Researcher: The target is the protein CyaY from Alphaproteobacteria: MPLDESQYHTLADELLEKLFDELDEAIGDVADIDLQDGILNIEFDAGGVYIINKNAINREIWMASPKSGASHYAYVEGAWTGTRDQADFLARLGDELKVSLS

The starting minibinder is: SKLYKKVESLIIEIGEGKDELLSLLKKIGEKPSPKIYEYLIQLAERVLAEKNPETKKDLIDMLISIMTGLAKEQAEIDAAEAAQ

A model of the two together, with the target as the first chain:
């Protein structure tokens, strides 16, 4: 069953808020992490910027990664899943950042 | 502001989607925090640096997505202020 707008915002905001907390704990000493207006920004001291934001029109999470480029994720069966490659969002991000994400 | 003009300059340099992006920037105005303009600048610079045309198009779409959300939020604020 497709998400309605309210359900989407709840799930997306929960995702971003949890990511902010986990990443701040895990890599806050080597990156500036900021969550504002539905945009999660991860700027590494050594270089490289991740931008992760809500796309409410498509009910998706969009990511611009310095390693893997742009990708889009929809909430499918309890997980944010790549719309083009079916990749698990948290698994991909965790692998790229070398952090265990939940 | 200085950050607004920088975003505007980068949009013109990008070229692709310029009319839509400039229209969105005008609707956003200068009310967002400096931090938001910094994120727009970072993404616009990534668009300009991208050599892969498919990836570049995806980054432009992401810029449009972010700016569309900001413009919608500003329109809601403006409407609420006008009702007072």
């Amino acid at each position: 069953m497709p998400l309605d707008e309210s359900q989407y915002h709840t799930l997306a905001d929960e995702l971003l808020e949890k990511l902010f907390d986990e990443l701040d704990e895990a890599i806050g000493d080597v990156a500036d992490i900021d969550l504002q207006d539905g945009i999660l920004n991860i700027e590494f001291d050594a270089g490289g910027v991740y931008i992760i934001n809500k796309n409410a029109i498509n009910r998706e999470i969009w990511m611009a990664s310095p390693k893997s480029g742009a990708s889009h994720y929809a909430y499918v069966e309890g997980a944010w899943t790549g719309t083009r490659d079916q990749a698990d969002f948290l698994a991909r991000l965790g692998d790229e950042l070398k952090v265990s994400l939940s | 502001s200085k950050l607004y003009k920088k975003v505007e300059s980068l949009i013109i340099e990008i070229g692709e989607g310029k009319d839509e992006l400039l229209s969105l920037l005008k609707k956003i105005g200068e009310k967002p925090s400096p931090k938001i303009y910094e994120y727009l600048i970072q993404l616009a610079e990534r668009v300009l640096a991208e050599k892969n045309p498919e990836t570049k198009k995806d980054l432009i779409d992401m810029l449009i997505s972010i700016m569309t959300g900001l413009a919608k939020e500003q329109a809601e604020i403006d409407a609420a202020e006008a009702a007072q």

Modeller: All the structures and binding outcomes here are computed predictions, and none comes from an assay.

Researcher: How would S33T with T68M change the binder's engagement with the target?

Modeller: It leaves predicted engagement about the same. At binder loop position 33, threonine keeps the hydroxyl group and the hydrogen bond to target Q36. On helix 4, methionine rests against target I57, which the shorter threonine only grazes, but that brings no evident benefit. The starting design remains the parent sequence.

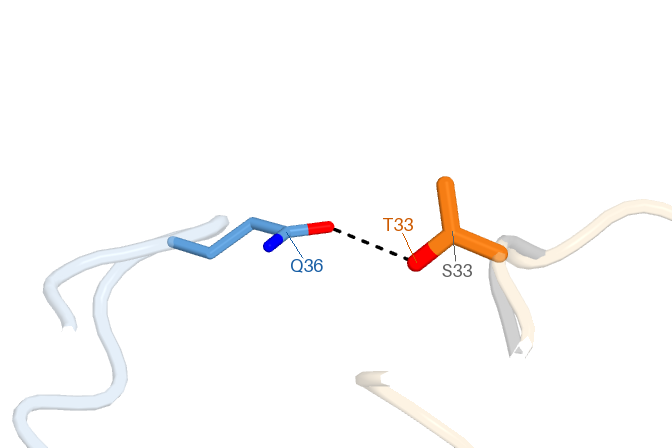
S33T beside target Q36, with the old side chain in gray, the new one in orange and target residues in blue. Each close-up shows one of several predicted models, with close polar atoms joined by dashes; only those that persist from model to model count as bonds in the text.

Researcher: If we make D61Y and I66W, do we lose affinity?

Modeller: Yes, predicted affinity falls sharply. On the parent's helix 4, D61 brushes target W62, while I66 sits against target I39 and N53. The candidate cannot be placed reliably, so its contacts are unknown. The large aromatic rings may crowd this face, though either substitution could be responsible. Neither is kept.

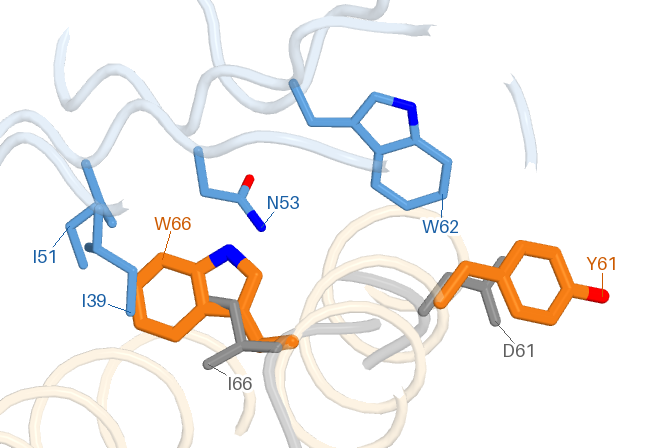
I66W and D61Y near target I39, I51, N53 and W62.

Researcher: Is binding gained or reduced with V47I and M62I?

Modeller: Gained, by a large predicted margin. Binder position 47, on helix 3, makes no lasting target contact with either side chain. On helix 4, M62 lies against target I51, W62, M63 and A64, whereas isoleucine settles on target A64 and A70. A compact, less flexible hydrophobic group may suit this strand surface, but the contacts alone don't explain the gain, and V47I could contribute. This candidate becomes the parent sequence.

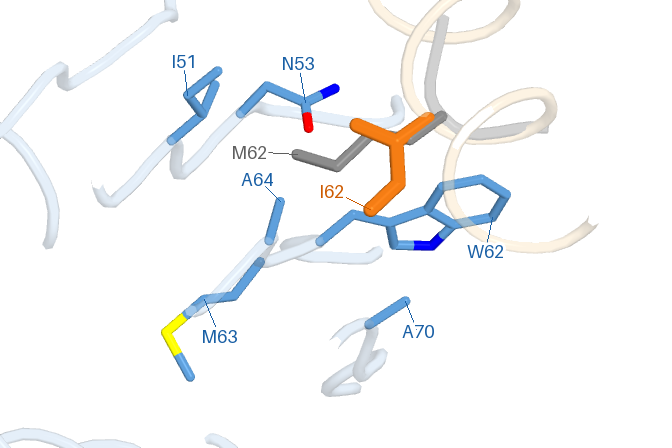
M62I among target I51, W62, M63, A64 and A70.

Researcher: How would D61W alone change engagement?

Modeller: It greatly weakens modelled engagement. Like the aspartate on helix 4, tryptophan only skims target W62, so the contacts offer no explanation. Losing the charge or adding bulk at the interface edge might matter. The parent keeps D61.

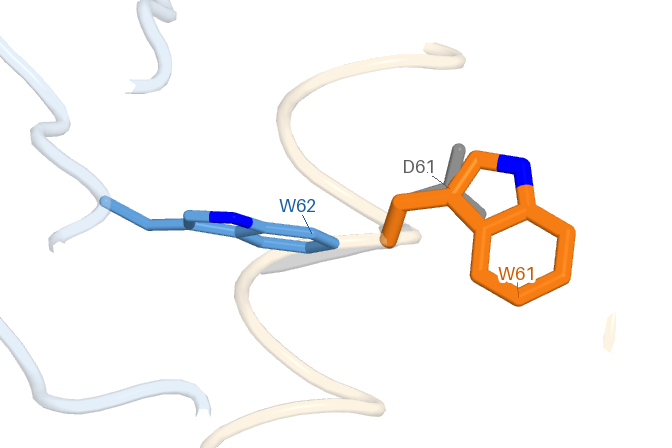
D61W beside target W62.

Researcher: If we make K35T and I62Y, do we lose affinity?

Modeller: Yes, a large loss is predicted, and the candidate has no dependable bound arrangement. Threonine on helix 3 cannot supply the salt bridge that K35 makes with target D32. On helix 4, tyrosine may be too large for the place isoleucine occupies against target A64 and A70. These effects can't be separated, and both substitutions are dropped.

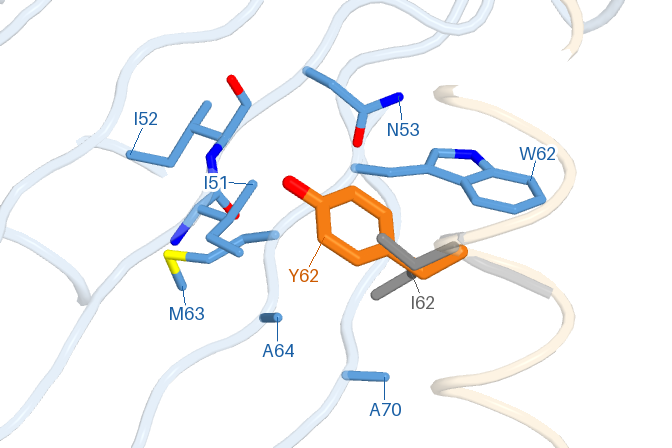
I62Y laid onto the parent's pose, near target I51, W62, A64 and A70.

Researcher: Is binding gained or reduced with R46M and E73K?

Modeller: Gained, according to the prediction. On helix 3, R46 hydrogen-bonds to the backbone of target S65, and methionine trades that for nonpolar contact with target A64. On helix 4, E73 holds a negative charge close to target D37, and lysine turns that likely repulsion into a salt bridge. Binder L59 also comes to rest on target A64. Either substitution could account for the gain, and both enter the parent sequence.

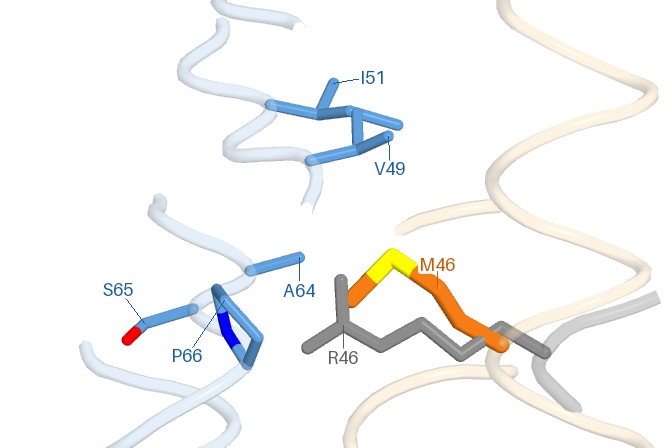
R46M near target V49, I51, A64, S65 and P66.

Researcher: How would T55S change engagement?

Modeller: It leaves computed engagement essentially unchanged. Threonine on helix 4 only just reaches target G69, and serine, a methyl group smaller, has no persistent contact. That touch seems to matter little. The parent keeps T55.

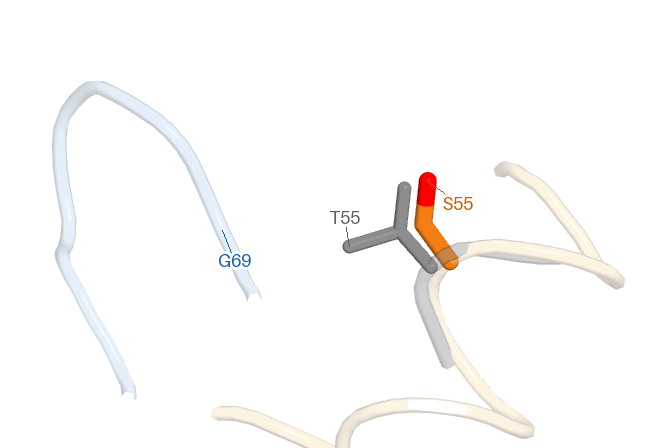
T55S near target G69.

Researcher: If we make D58A and D61T, do we lose affinity?

Modeller: Yes, expected affinity drops steeply, and the binder's placement becomes uncertain. On the parent's helix 4, D58 leans on target A70 and forms a salt bridge with target R84, which alanine cannot do. That is a plausible cause, but D61, with its light touch on target W62, is sensitive to at least one substitution by itself. Both aspartates stay.

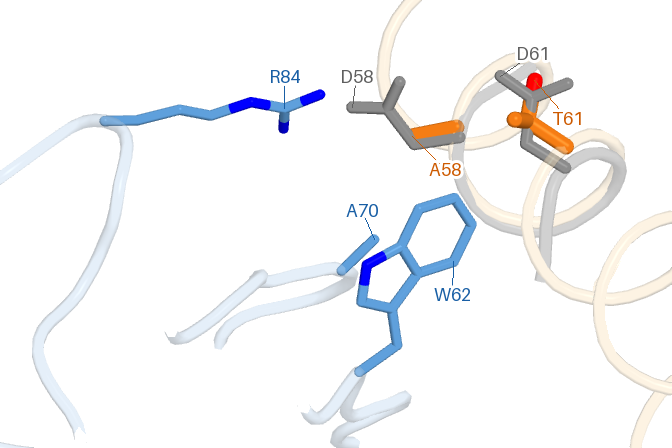
D58A and D61T laid onto the parent's pose, with target W62, A70 and R84.

Researcher: Is binding gained or reduced with D61P and L70M?

Modeller: Predicted binding is reduced. Proline keeps the faint contact with target W62, but it lacks a backbone amide hydrogen and may distort helix 4. Further along that helix, L70 lies against target D37 and I39, while methionine merely grazes I39. Elsewhere, binder S33 loses its hydrogen bond to target Q36, binder K35 its salt bridge to target D32, and binder Y39 its packing against target D34. That suggests a broader shift, which either substitution might cause. The parent is unchanged.

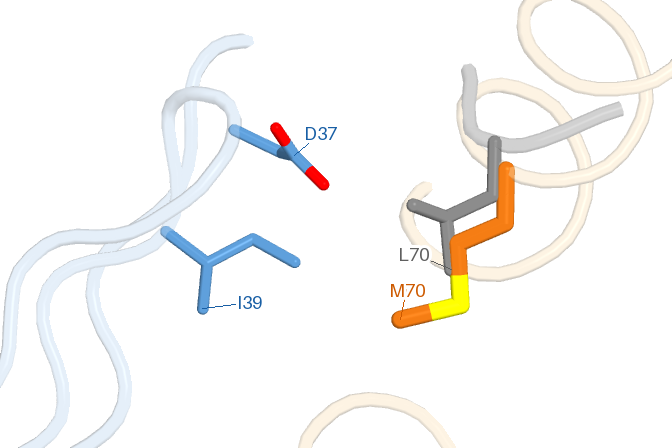
L70M beside target D37 and I39.

Researcher: How would I66A with L70N change engagement?

Modeller: It weakens predicted engagement severely. On helix 4, I66 covers target I39 and N53, and L70 covers target D37 and I39. Small alanine and polar asparagine retain only glancing contacts, probably leaving the target's hydrophobic I39 poorly buried. Binder S65 gains a hydrogen bond to the backbone of target K54, while binder S33 loses its bond to target Q36. The candidate is set aside.

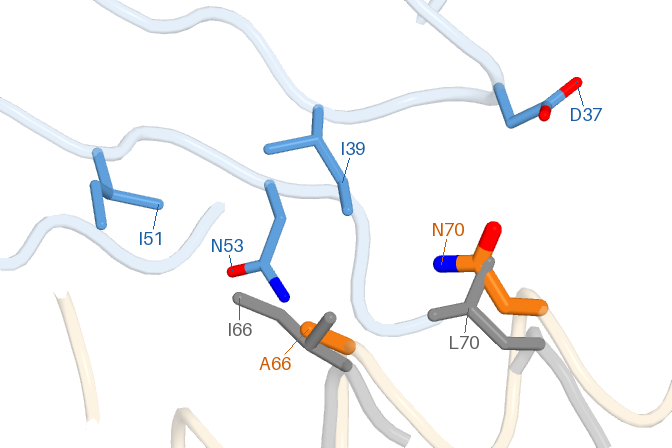
I66A and L70N with target D37, I39, I51 and N53.

Researcher: If we make K73R, do we lose affinity?

Modeller: No, modelled affinity is roughly kept. Arginine on helix 4 preserves both the packing and the salt bridge with target D37, so either long, positive side chain appears to serve. The parent retains lysine.

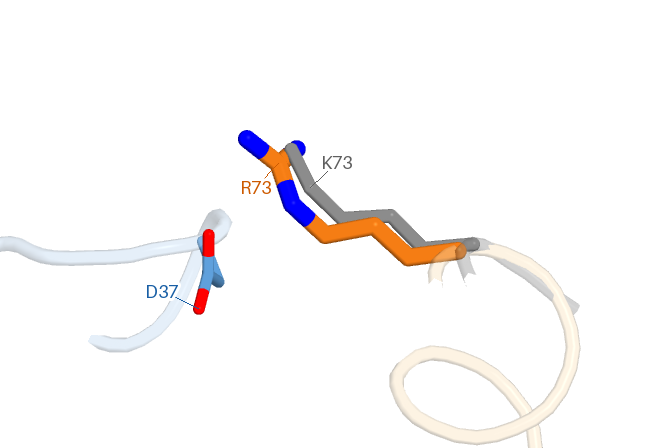
K73R beside target D37.

Researcher: Is binding gained or reduced with Y39T?

Modeller: A gain is predicted. Tyrosine on helix 3 hydrogen-bonds to target D34 and lies across target D34, I39 and N41. Threonine instead hydrogen-bonds to target N41 and contacts target I51, from which binder L43 eases away. Binder K35 now meets target D34 and N41 and adds a salt bridge with target E43. The smaller side chain may give that lysine room to reach more of the acidic patch. Y39T joins the parent sequence.

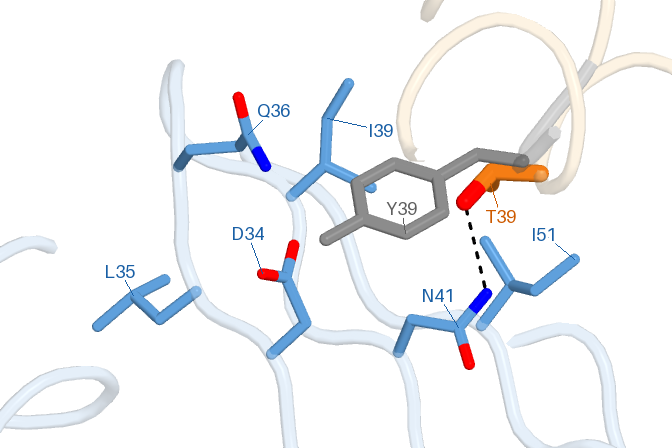
Y39T among target D34, I39, N41 and I51.

Researcher: How would K6E change engagement?

Modeller: Predicted engagement stays about level. Neither side chain at this helix 1 position makes steady contact with the target, which probably explains why reversing the charge matters so little. The parent keeps K6.

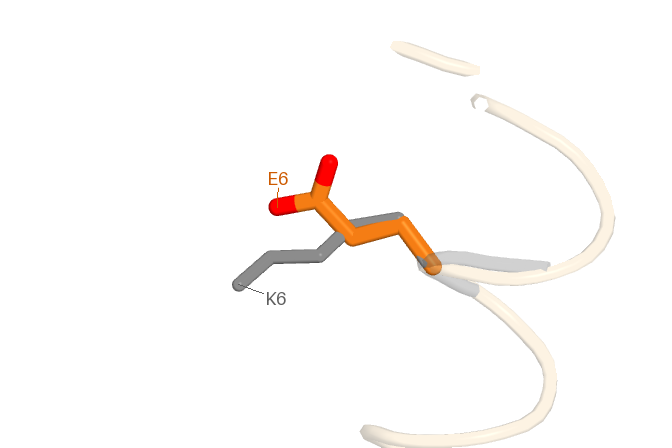
K6E, with no target residue close enough to be drawn.

Researcher: If we make L43M and L59Y, do we lose affinity?

Modeller: No, computed affinity is much the same. On helix 3, methionine presses against target I51 and A64, which L43 only brushes. On helix 4, tyrosine keeps L59's contact with target A64, extends to target G69 and A70, and hydrogen-bonds to the backbone of target S65. However, binder I62 loses the contact it has with target W62 in the current parent, perhaps offsetting those additions. Neither substitution is carried forward.

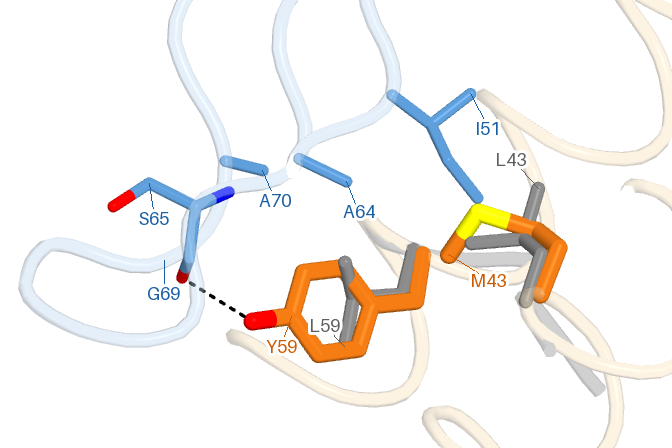
L59Y and L43M with target I51, A64, S65, G69 and A70.

Researcher: Is binding gained or reduced with S33N and L43W?

Modeller: Greatly reduced in the prediction, with no trustworthy placement of the binder. Asparagine might disturb the hydrogen bond from the binder's loop to target Q36. On helix 3, a rigid tryptophan might not fit beside target I51 and A64, where leucine and flexible methionine are accommodated. Neither effect is isolated, and the parent stands.

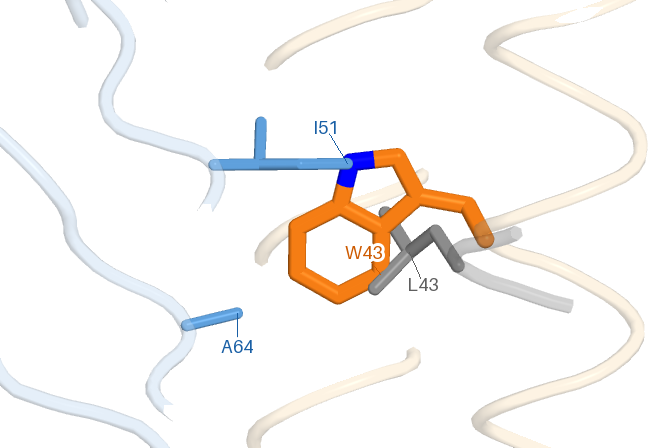
L43W near target I51 and A64.

Researcher: How would T39L with D58Y change engagement?

Modeller: It weakens modelled engagement a great deal. Leucine on helix 3 contacts target I39 and N41 but cannot make threonine's hydrogen bond. Binder K35 loses its contacts with target D34, N41 and E43, although binder L43 regains target I51. On helix 4, tyrosine lies against target A70 and R84 without aspartate's salt bridge. Lost charge pairing at either site could explain the result, and neither substitution is kept.

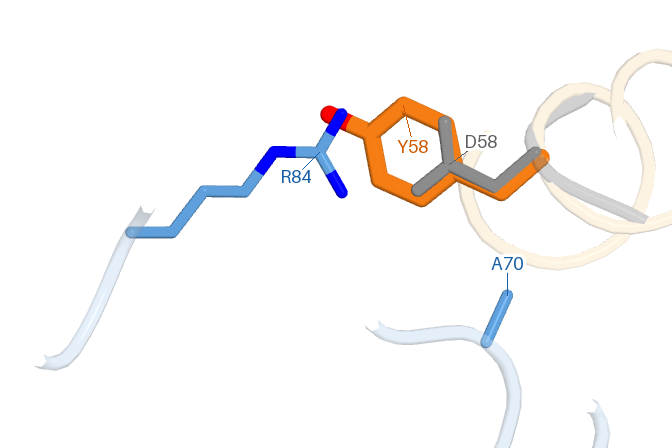
D58Y beside target A70 and R84.

Researcher: Which design ranks best overall?

Modeller: The one carrying Y39T, R46M, V47I, M62I and E73K, which is predicted to bind far better than the start and has a confidently modelled interface: SKLYKKVESLIIEIGEGKDELLSLLKKIGEKPSPKIYETLIQLAEMILAEKNPETKKDLIDILISIMTGLAKKQAEIDAAEAAQ

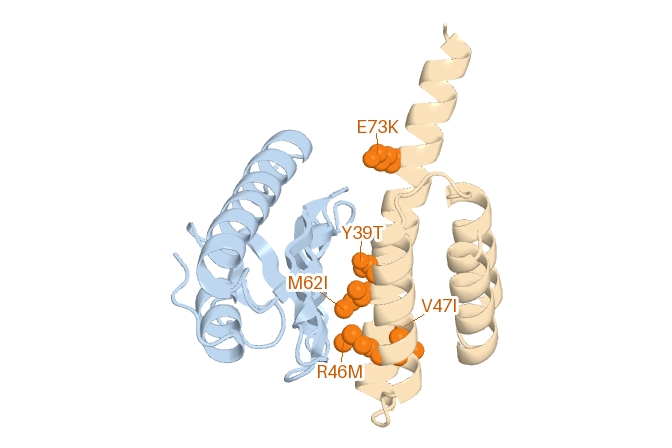
The whole final complex, with the target in pale blue, the binder in pale orange and side chains that differ from the start as orange spheres.

Researcher: What does this target want from a binder?

Modeller: The predictions favor medium-sized hydrophobic side chains from helices 3 and 4 against the target's strands. Binder M46, L59 and I62 gather around target A64, while binder I66 and L70 cover target I39.

Around them, the predictions favor complementary charges: binder K35 for target D32 and E43, binder D58 for target R84, and lysine or arginine at binder position 73 for target D37. Small hydroxyl side chains supply hydrogen bonds, from binder S33 to target Q36, binder T39 to target N41, and binder S65 to target N53 and N55. Binder Q42 bonds to target N41 and E43, though neither it nor binder S65 is varied.

In the binder, the predictions argue for keeping D61, and particularly against tryptophan there. They also disfavor candidates with large aromatics at 43, 62 or 66, an uncharged residue at 58, small or polar replacements at 66 and 70, or proline within helix 4, although each of those warnings rests on paired substitutions.